Target, a YdhG-like domain-containing protein: MDLQRWKAHERPQVAPRGRGQALRNAVTDPAQDQKTPAQHIDERIAELGDWRGDTLAKVRALVLEALPGVVEEWKWRGVPTWYHGGAIVCTGETYKAAVKLTFAKGAALEDPGRLFNASLEGNVRRAIDLHEGDVIDEPALKALLVEAAALNAAKGRKR

Starting design, a 65-residue minibinder: PSEWEAMSPEDQEIYVMYAEREERLYRIVASGLSSEEAYEEYADRDESHARFLMRVLRQYRAAQQ

Co-folded model of the target and the binder:
């Protein structure tokens, strides 16, 4: 089921030729392809220019501090994505009124600080929506990140 | 094994979620490249992809000049 959905989304639908071609040309900007994920994230933080940029910067700093060996990626043409142990720990999206951290394995995490407040109906994922004026519980967030990375490592050892 | 098969089920779910969002974004762009209303509606739910949309539209319009 999910494999077929994945493959269908990798093979885009037929679009009007002129518009589809112009869109593909604009999307394949060579300057964009030369940037590292870290550079993309730096630029997103600066481009936001408001509380969301400050929040994303703080979250990123906590991820880097909590997880030695974390890998930063720039996925799906605009989503900061943090990997540890070869699997996703979380993503850091920005919305009009929120910064959202989505944890791929959120349903399996203990979350003793009760940080998850979004995507609560998901089978496996959970999310933290951070709003303007929120004070991040830094020890709790770092503990959650470490737990997620540890779960990645445990699943990798079964191979 | 394929890249998909090597991925954990939890990672697969994230990839499907973002793939579905990306496809929706392309459909919005294809249907109305200059629609500020579509941007505002989409940005409420997915700012990262809305910023991508606006960058693509800006670059596309610059290329038409």
């Amino acid at each position: 089921m999910d494999l077929q959905r994945w493959k269908a989304h990798e093979r885009p639908q037929v679009a009007p030729r002129g518009r589809g071609q112009a869109l593909r040309n604009a999307v394949t900007d060579p300057a964009q392809d030369q940037k590292t994920p870290a550079q993309h994230i730096d630029e997103r933080i600066a481009e936001l220019g408001d509380w969301r940029g400050d929040t994303l910067a703080k979250v990123r700093a906590l991820v880097l501090e909590a997880l030695p060996g974390v890998v930063e990626e720039w996925k799906w043409r605009g989503v900061p994505t943090w990997y540890h142990g070869g699997a996703i720990v979380c993503t850091g999206e920005t919305y009009k009124a929120a910064v959202k951290l989505t944890f791929a394995k959120g349903a399996a995490l203990e979350d003793p600080g009760r940080l998850f407040n979004a995507s609560l109906e998901g089978n496996v994922r959970r999310a933290i929506d951070l709003h303007e004026g929120d004070v991040i519980d830094e020890p709790a967030l770092k503990a959650l990140l470490v737990e997620a990375a540890a779960l990645n490592a445990a699943k990798g050892r079964k191979r | 094994p394929s890249e998909w098969e090597a991925m954990s089920p939890e990672d697969q779910e994230i990839y499907v979620m973002y793939a579905e969002r990306e496809e929706r974004l392309y459909r919005i762009v294809a249907s109305g490249l200059s629609s500020e209303e579509a941007y505002e509606e989409y940005a409420d739910r997915d700012e990262s992809h809305a910023r991508f949309l606006m960058r693509v539209l800006r670059q596309y319009r610059a290329a038409q000049q």

The site centred on target W76 and R77, a loop beside strands carrying I88, T91 and E93, with basic residues such as K75, K105 and R125 around them. Binder helix 1 lay across this surface, while helix 3 reached target R44, R52 and Y95. All structures and binding effects described here were computed, and none was measured. Each round was compared with the reference, the best design up to that point.

## Round 1: position 51

R51->Y, in helix 3, left predicted binding about unchanged. The arginine had formed a salt bridge with target E47 but sat near the like charges of target R44 and R52. In a shifted pose, the tyrosine hydrogen-bonded to target R52 and rested against Y95 and K96. Relief of repulsion may have offset the lost salt bridge. The starting design remained the reference.

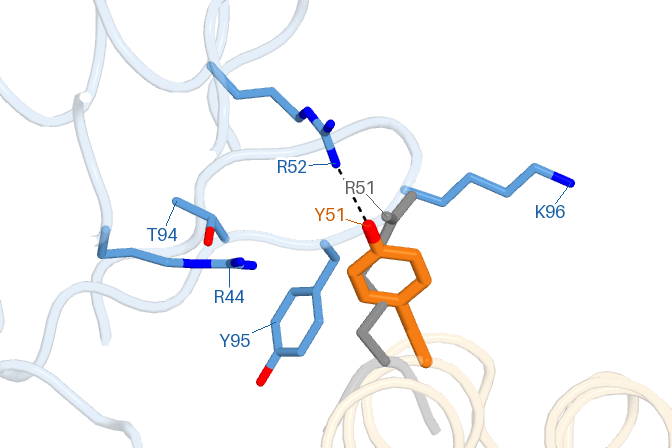
R51->Y near target R44, R52, Y95 and K96, with the old binder laid onto the new pose, the old side chain gray, the new one orange and target residues blue. Only one of the repeated predictions is pictured each time, with dashes for its possible hydrogen bonds; the text follows the consensus of the predictions, so the two can differ.

## Round 2: positions 14, 18 and 56

I14->F, Y18->F and V56->T together were far inferior by the score and were dropped. Binder I14 and Y18 had both touched target W76, with Y18 also hydrogen-bonding to target T91 and E93, while binder V56 had met target L23 and V27. The variant could not be placed reliably, so no contact or single mutation could be blamed.

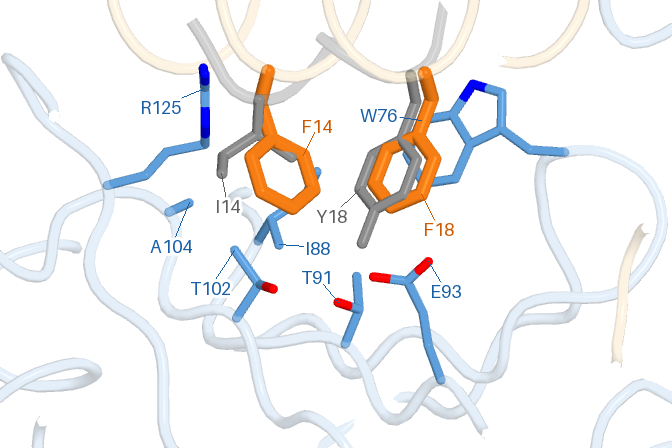
I14->F and Y18->F among target W76, I88, T91, E93 and R125.

## Round 3: position 13

E13->V greatly reduced predicted binding and was discarded. This helix 1 glutamate had formed a salt bridge with target R125, and the variant had no dependable pose. Valine lacks the charge and is less suited to a helix, either of which could have mattered.

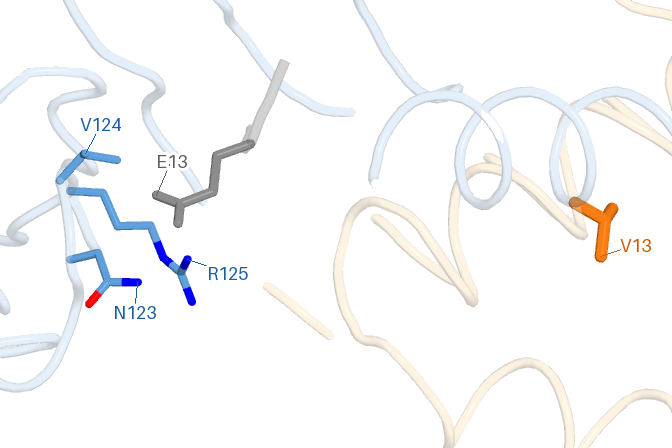
E13->V beside target N123, V124 and R125, with the variant laid onto the earlier pose.

## Round 4: position 18

Y18->V was predicted to be very harmful, and the reference stood. From helix 1, the tyrosine had contacted target W76 and V79 and hydrogen-bonded to T91 and E93. No reliable placement emerged with valine, which was probably too short to cover that surface.

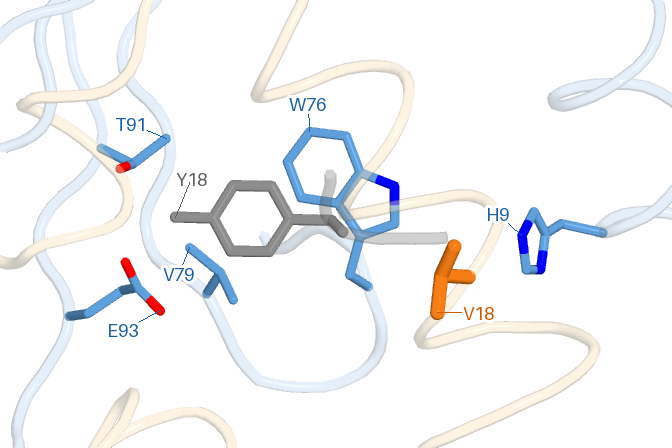
Y18->V near target W76, V79, T91 and E93, with the variant laid onto the earlier pose.

## Round 5: position 16

With V16->E, the modelled interaction stayed about as strong, and the mutation was not kept. The helix 1 valine had only grazed target R5 and W6, and glutamate found no lasting partner. The pose shifted, separating binder W4 from target W6 and binder A19 from target H9, which suggested that those contacts contributed little.

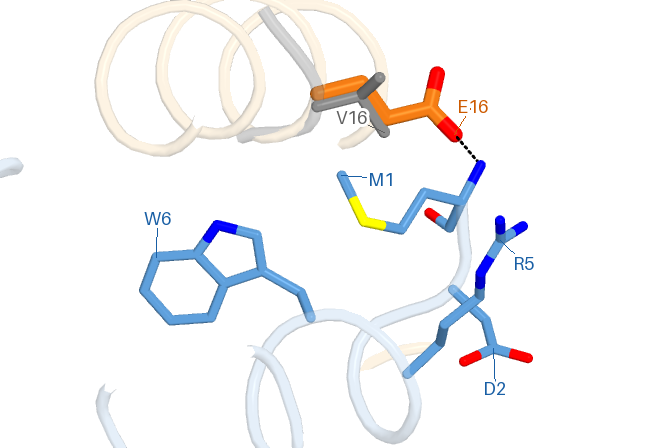
V16->E near target M1, D2, R5 and W6.

## Round 6: positions 14, 48 and 51

The combination of I14->F, S48->D and R51->Y improved predicted binding and became the reference. Binder F14 retained the isoleucine's contacts with target W76, I88, A104 and R125 and also reached T91 and T102, consistent with a larger ring filling the hollow more fully.

The pose shifted. In helix 3, binder D48 lay against target Y95, giving up the hydrogen bonds that S48 had made to target R44, G78 and T94. Binder Y51 repeated its round 1 contacts. Since R51->Y alone had been neutral, the gain presumably needed at least one of the other mutations, but their shares were not separated.

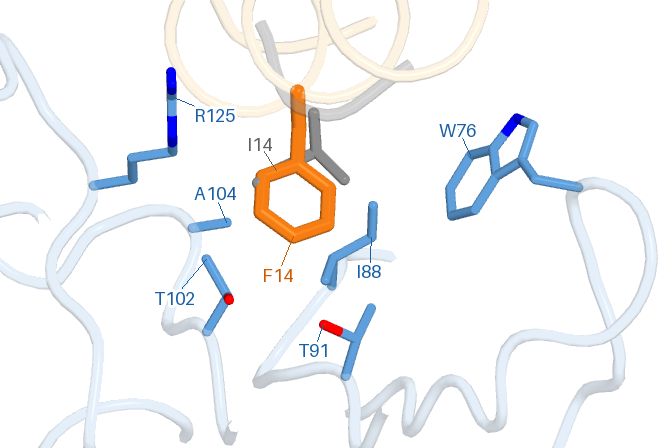
I14->F among target W76, I88, T91, T102, A104 and R125.

## Round 7: position 15

The modelled interaction got stronger with Y15->E, which was carried forward. The helix 1 tyrosine had leaned on target W6, K75, W76 and I88 and hydrogen-bonded to Y83. Glutamate still touched both tryptophans, while forming a salt bridge with target K75 and a hydrogen bond to W76. These apparently outweighed losses elsewhere, including the salt bridge from binder D11 to target K105.

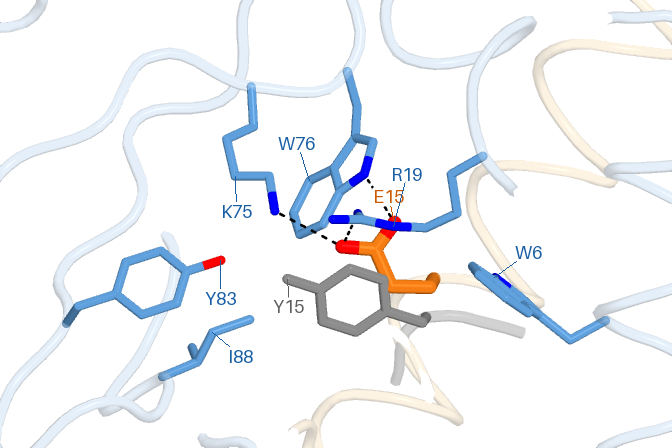
Y15->E with target W6, K75, W76, Y83 and I88.

## Round 8: positions 1, 13 and 21

P1->D, E13->P and R21->K sharply reduced predicted binding, and none was retained. Binder P1 had no regular partner, but E13 had paired with target R125, and binder R21 with target E93. The variant gave no trustworthy pose. Proline removed the charge at position 13, as valine had, and may have distorted helix 1, although its effect was not isolated.

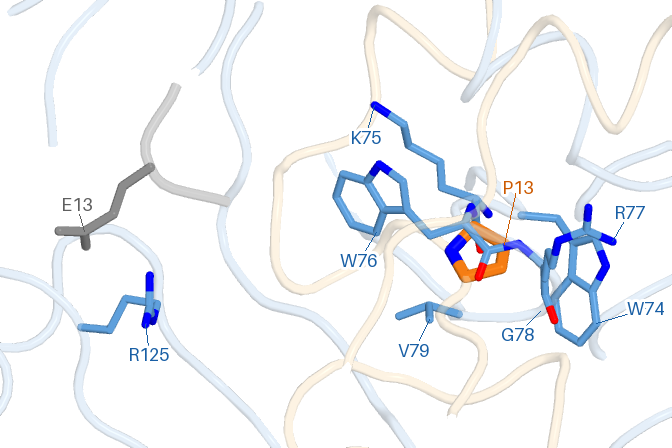
E13->P with target K75, W76, R77 and R125, the variant laid onto the earlier pose.

## Round 9: position 52

F52->Y was predicted to be helpful and joined the reference. The helix 3 phenylalanine had only brushed target W76, R77 and Y95, whereas tyrosine hydrogen-bonded to the backbone of W76. The added hydroxyl plausibly anchored a loosely held ring. Elsewhere, binder D48 gained a salt bridge with target K100, and binder E47 lost one with target K96.

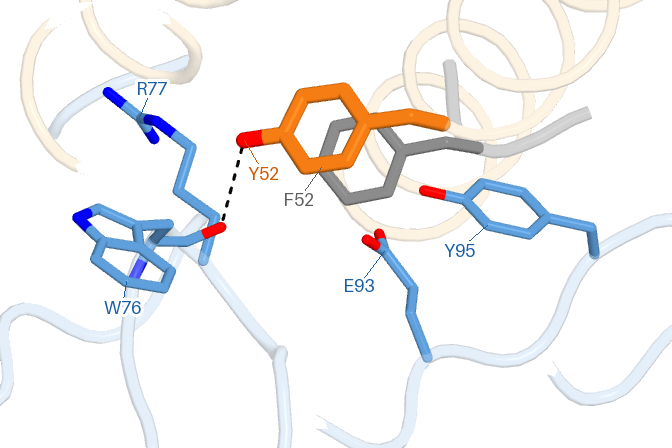
F52->Y beside target W76, R77, E93 and Y95.

## Round 10: positions 18, 35 and 50

A variant carrying Y18->F, S35->A and A50->G was inferior by the score and was set aside. Binder F18 stayed against target W76 and V79 but could not make the tyrosine's hydrogen bond to E93. Binder positions 35, in helix 2, and 50, in helix 3, had no persistent target contact before or after. The missing hydroxyl or a helix loosened by glycine could have contributed.

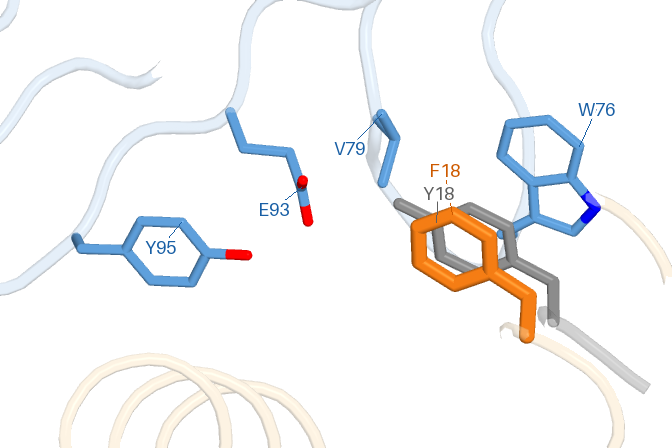
Y18->F with target W76, V79, E93 and Y95.

## Round 11: positions 18, 50 and 56

Y18->F, A50->G and V56->T made the modelled interaction much weaker and were not kept. Binder F18 again lacked the hydrogen bond to target E93, and binder G50 stayed off the interface. In helix 3, V56 had touched target R77, whereas the threonine met target V27. These modest changes did not clearly explain so large a drop.

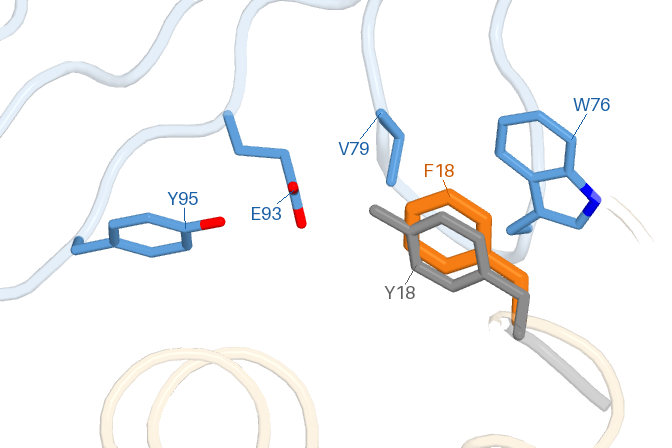
Y18->F beside target W76, V79, E93 and Y95.

## Round 12: position 18

On its own, Y18->F reduced predicted binding, so the reference was retained. The ring still met target W76 and V79, but the hydrogen bond to E93 was gone, as was the one from the binder A19 backbone to target H9. The hydroxyl therefore appeared useful in this sequence background.

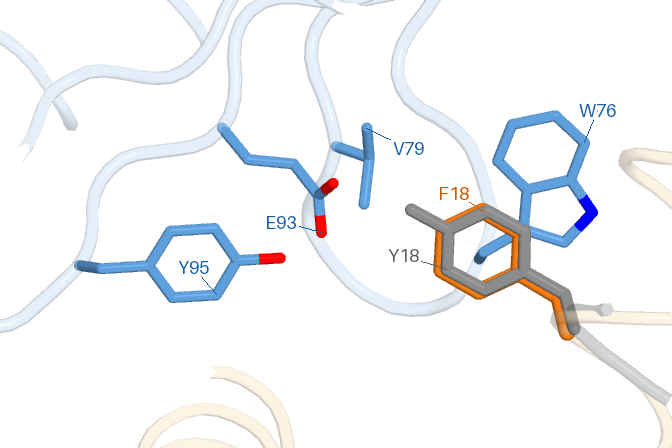
Y18->F near target W76, V79, E93 and Y95.

## Round 13: positions 14, 21 and 52

Together, F14->Q, R21->K and Y52->Q were predicted to be very harmful and were rejected. Binder Q14 kept only target W76 and I88 from the ring's broad footprint. Binder K21 scarcely reached target E93, where arginine had made a salt bridge along with a hydrogen bond to target Y95. Binder Q52 bonded to target E93 instead of the W76 backbone. Any of these losses could have contributed.

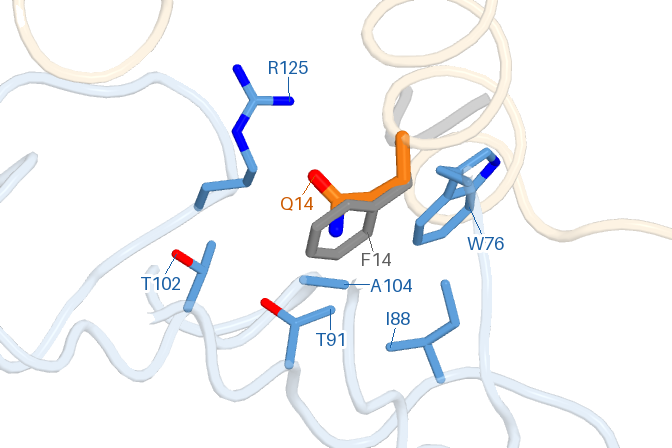
F14->Q among target W76, I88, T91, T102, A104 and R125.

## Round 14: position 15

Predicted binding fell steeply with E15->T, which was discarded. Threonine made only glancing contact with target W76, losing the hydrogen bond to it and the salt bridge with target K75. Binder D11 also lost its hydrogen bond to the target I88 backbone. Glutamate had now outranked both tyrosine and threonine, suggesting that this position benefited from negative charge with sufficient reach.

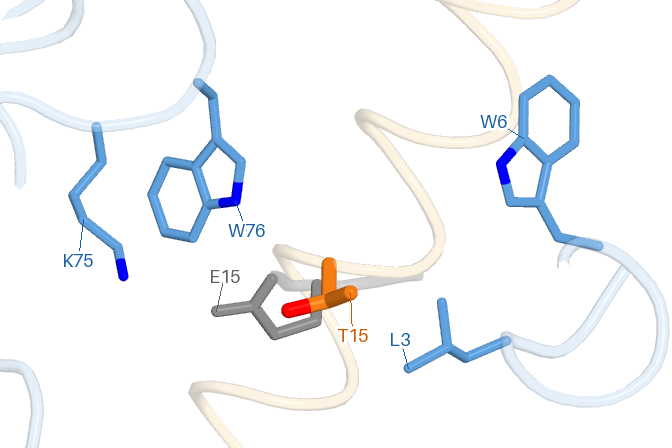
E15->T near target L3, W6, K75 and W76.

## Round 15: positions 18, 28 and 56

The variant with Y18->F, I28->A and V56->T was superior by the score and became the reference. Binder F18 held its place against target W76 and V79 without the E93 hydrogen bond. Binder position 28, in helix 1, had no steady partner on the target either way, and T56 touched target R77 as valine had.

Binder Y26 gained a hydrogen bond to target R77, but that had also appeared in round 11, so the contacts did not explain the gain. The two variants differed only in carrying I28->A or A50->G, which pointed to an indirect effect within the binder.

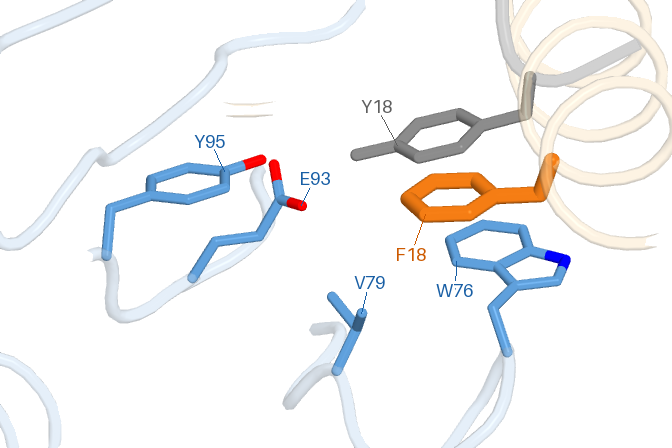
Y18->F alongside target W76, V79, E93 and Y95.

## Round 16: positions 4, 11 and 22

With W4->Y, D11->E and E22->Y, the modelled interaction became far weaker, and the reference stood. The binder took a different pose, its loop residue Y4 meeting target L3 and K7 where tryptophan had lacked a stable contact. In helix 1, E11 hydrogen-bonded to target Y83 instead of the I88 backbone. Binder Y22 lay against target W6, and the salt bridge with target R77 was lost. Removing these polar anchors may have let the helix move, though no mutation was tested separately.

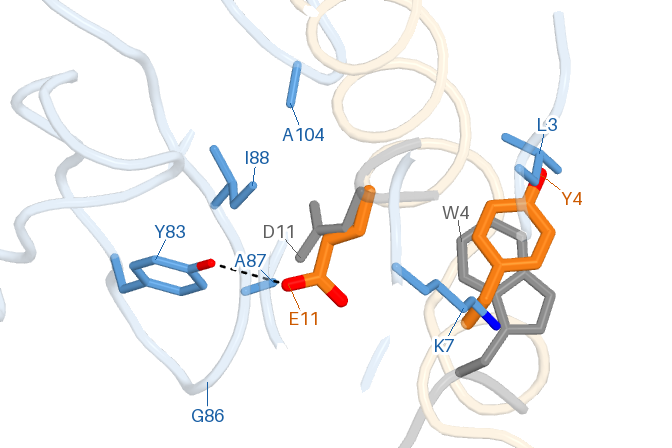
D11->E and W4->Y with target L3, K7, Y83, A87 and I88.

## Round 17: position 7

M7->L was predicted to be harmless but brought no clear gain and was not adopted. The loop methionine had only skimmed target R159, and leucine had no consistent partner, as expected of a peripheral position. The pose shifted, and binder E10 gained a salt bridge with target K105 without evident benefit.

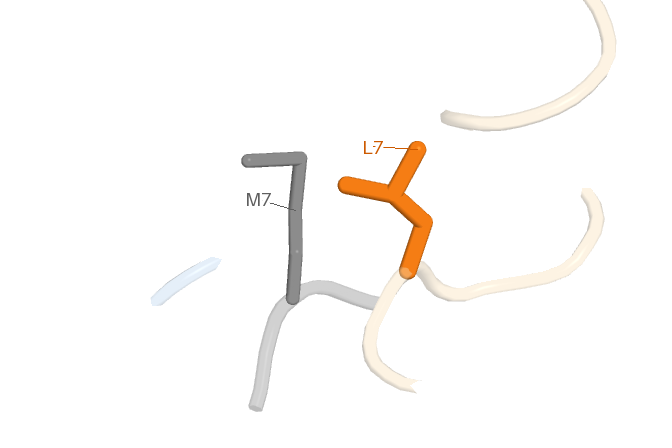
M7->L, with no target residue close enough to be drawn.

## The design and the site

The best design overall came from round 15: PSEWEAMSPEDQEFEVMFAEREERLYRAVASGLSSEEAYEEYADRDEDHAYYLMRTLRQYRAAQQ

It carried I14->F, Y15->E, Y18->F, I28->A, S48->D, R51->Y, F52->Y and V56->T. It was far superior to the start by the score, and its interface was predicted with confidence.

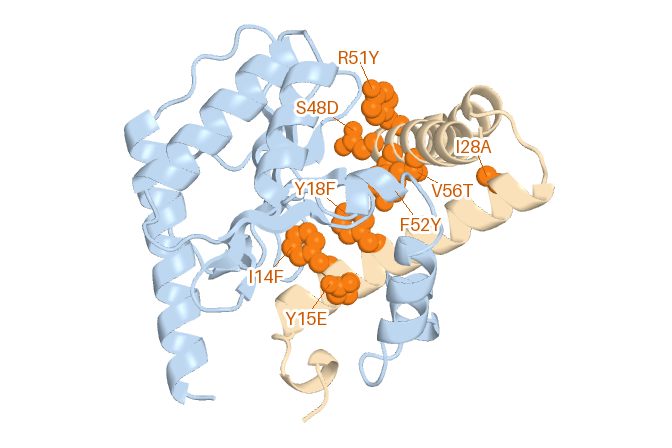
The whole final complex, with the target pale blue, the binder pale orange and side chains that differ from the start as orange spheres.

The predictions favored aromatic residues at binder positions 14 and 18, around target W76. Phenylalanine at 14 also spanned target I88, T91, T102 and A104. At binder position 18, tyrosine beat phenylalanine in the direct comparison, although phenylalanine served alongside A28 and T56. Context mattered: the three mutations that fared so poorly in round 2 all appeared in the best design.

Around those rings, the favored helix 1 matched the target's charges, with binder E10, E13, E15 and E22 facing target K155, R125, K75 and R77, respectively. Binder R21 paired with target E93, and binder D11 bonded to the target I88 backbone. Single mutations supported the glutamates at 13 and 15 most directly. On helix 3, the predictions favored tyrosine at 52, bonded to the target W76 backbone. Binder D48, paired with target K100, and binder Y51, bonded to target R52, helped only as part of a combination in these rounds.

The predictions argued against short, branched side chains such as valine at binder position 13 or 18 and threonine at 15. Less certainly, because the evidence came from combined mutations, they also disfavored proline or glycine within the helices, a polar residue at 14, and changes to binder D11, R21 or E22.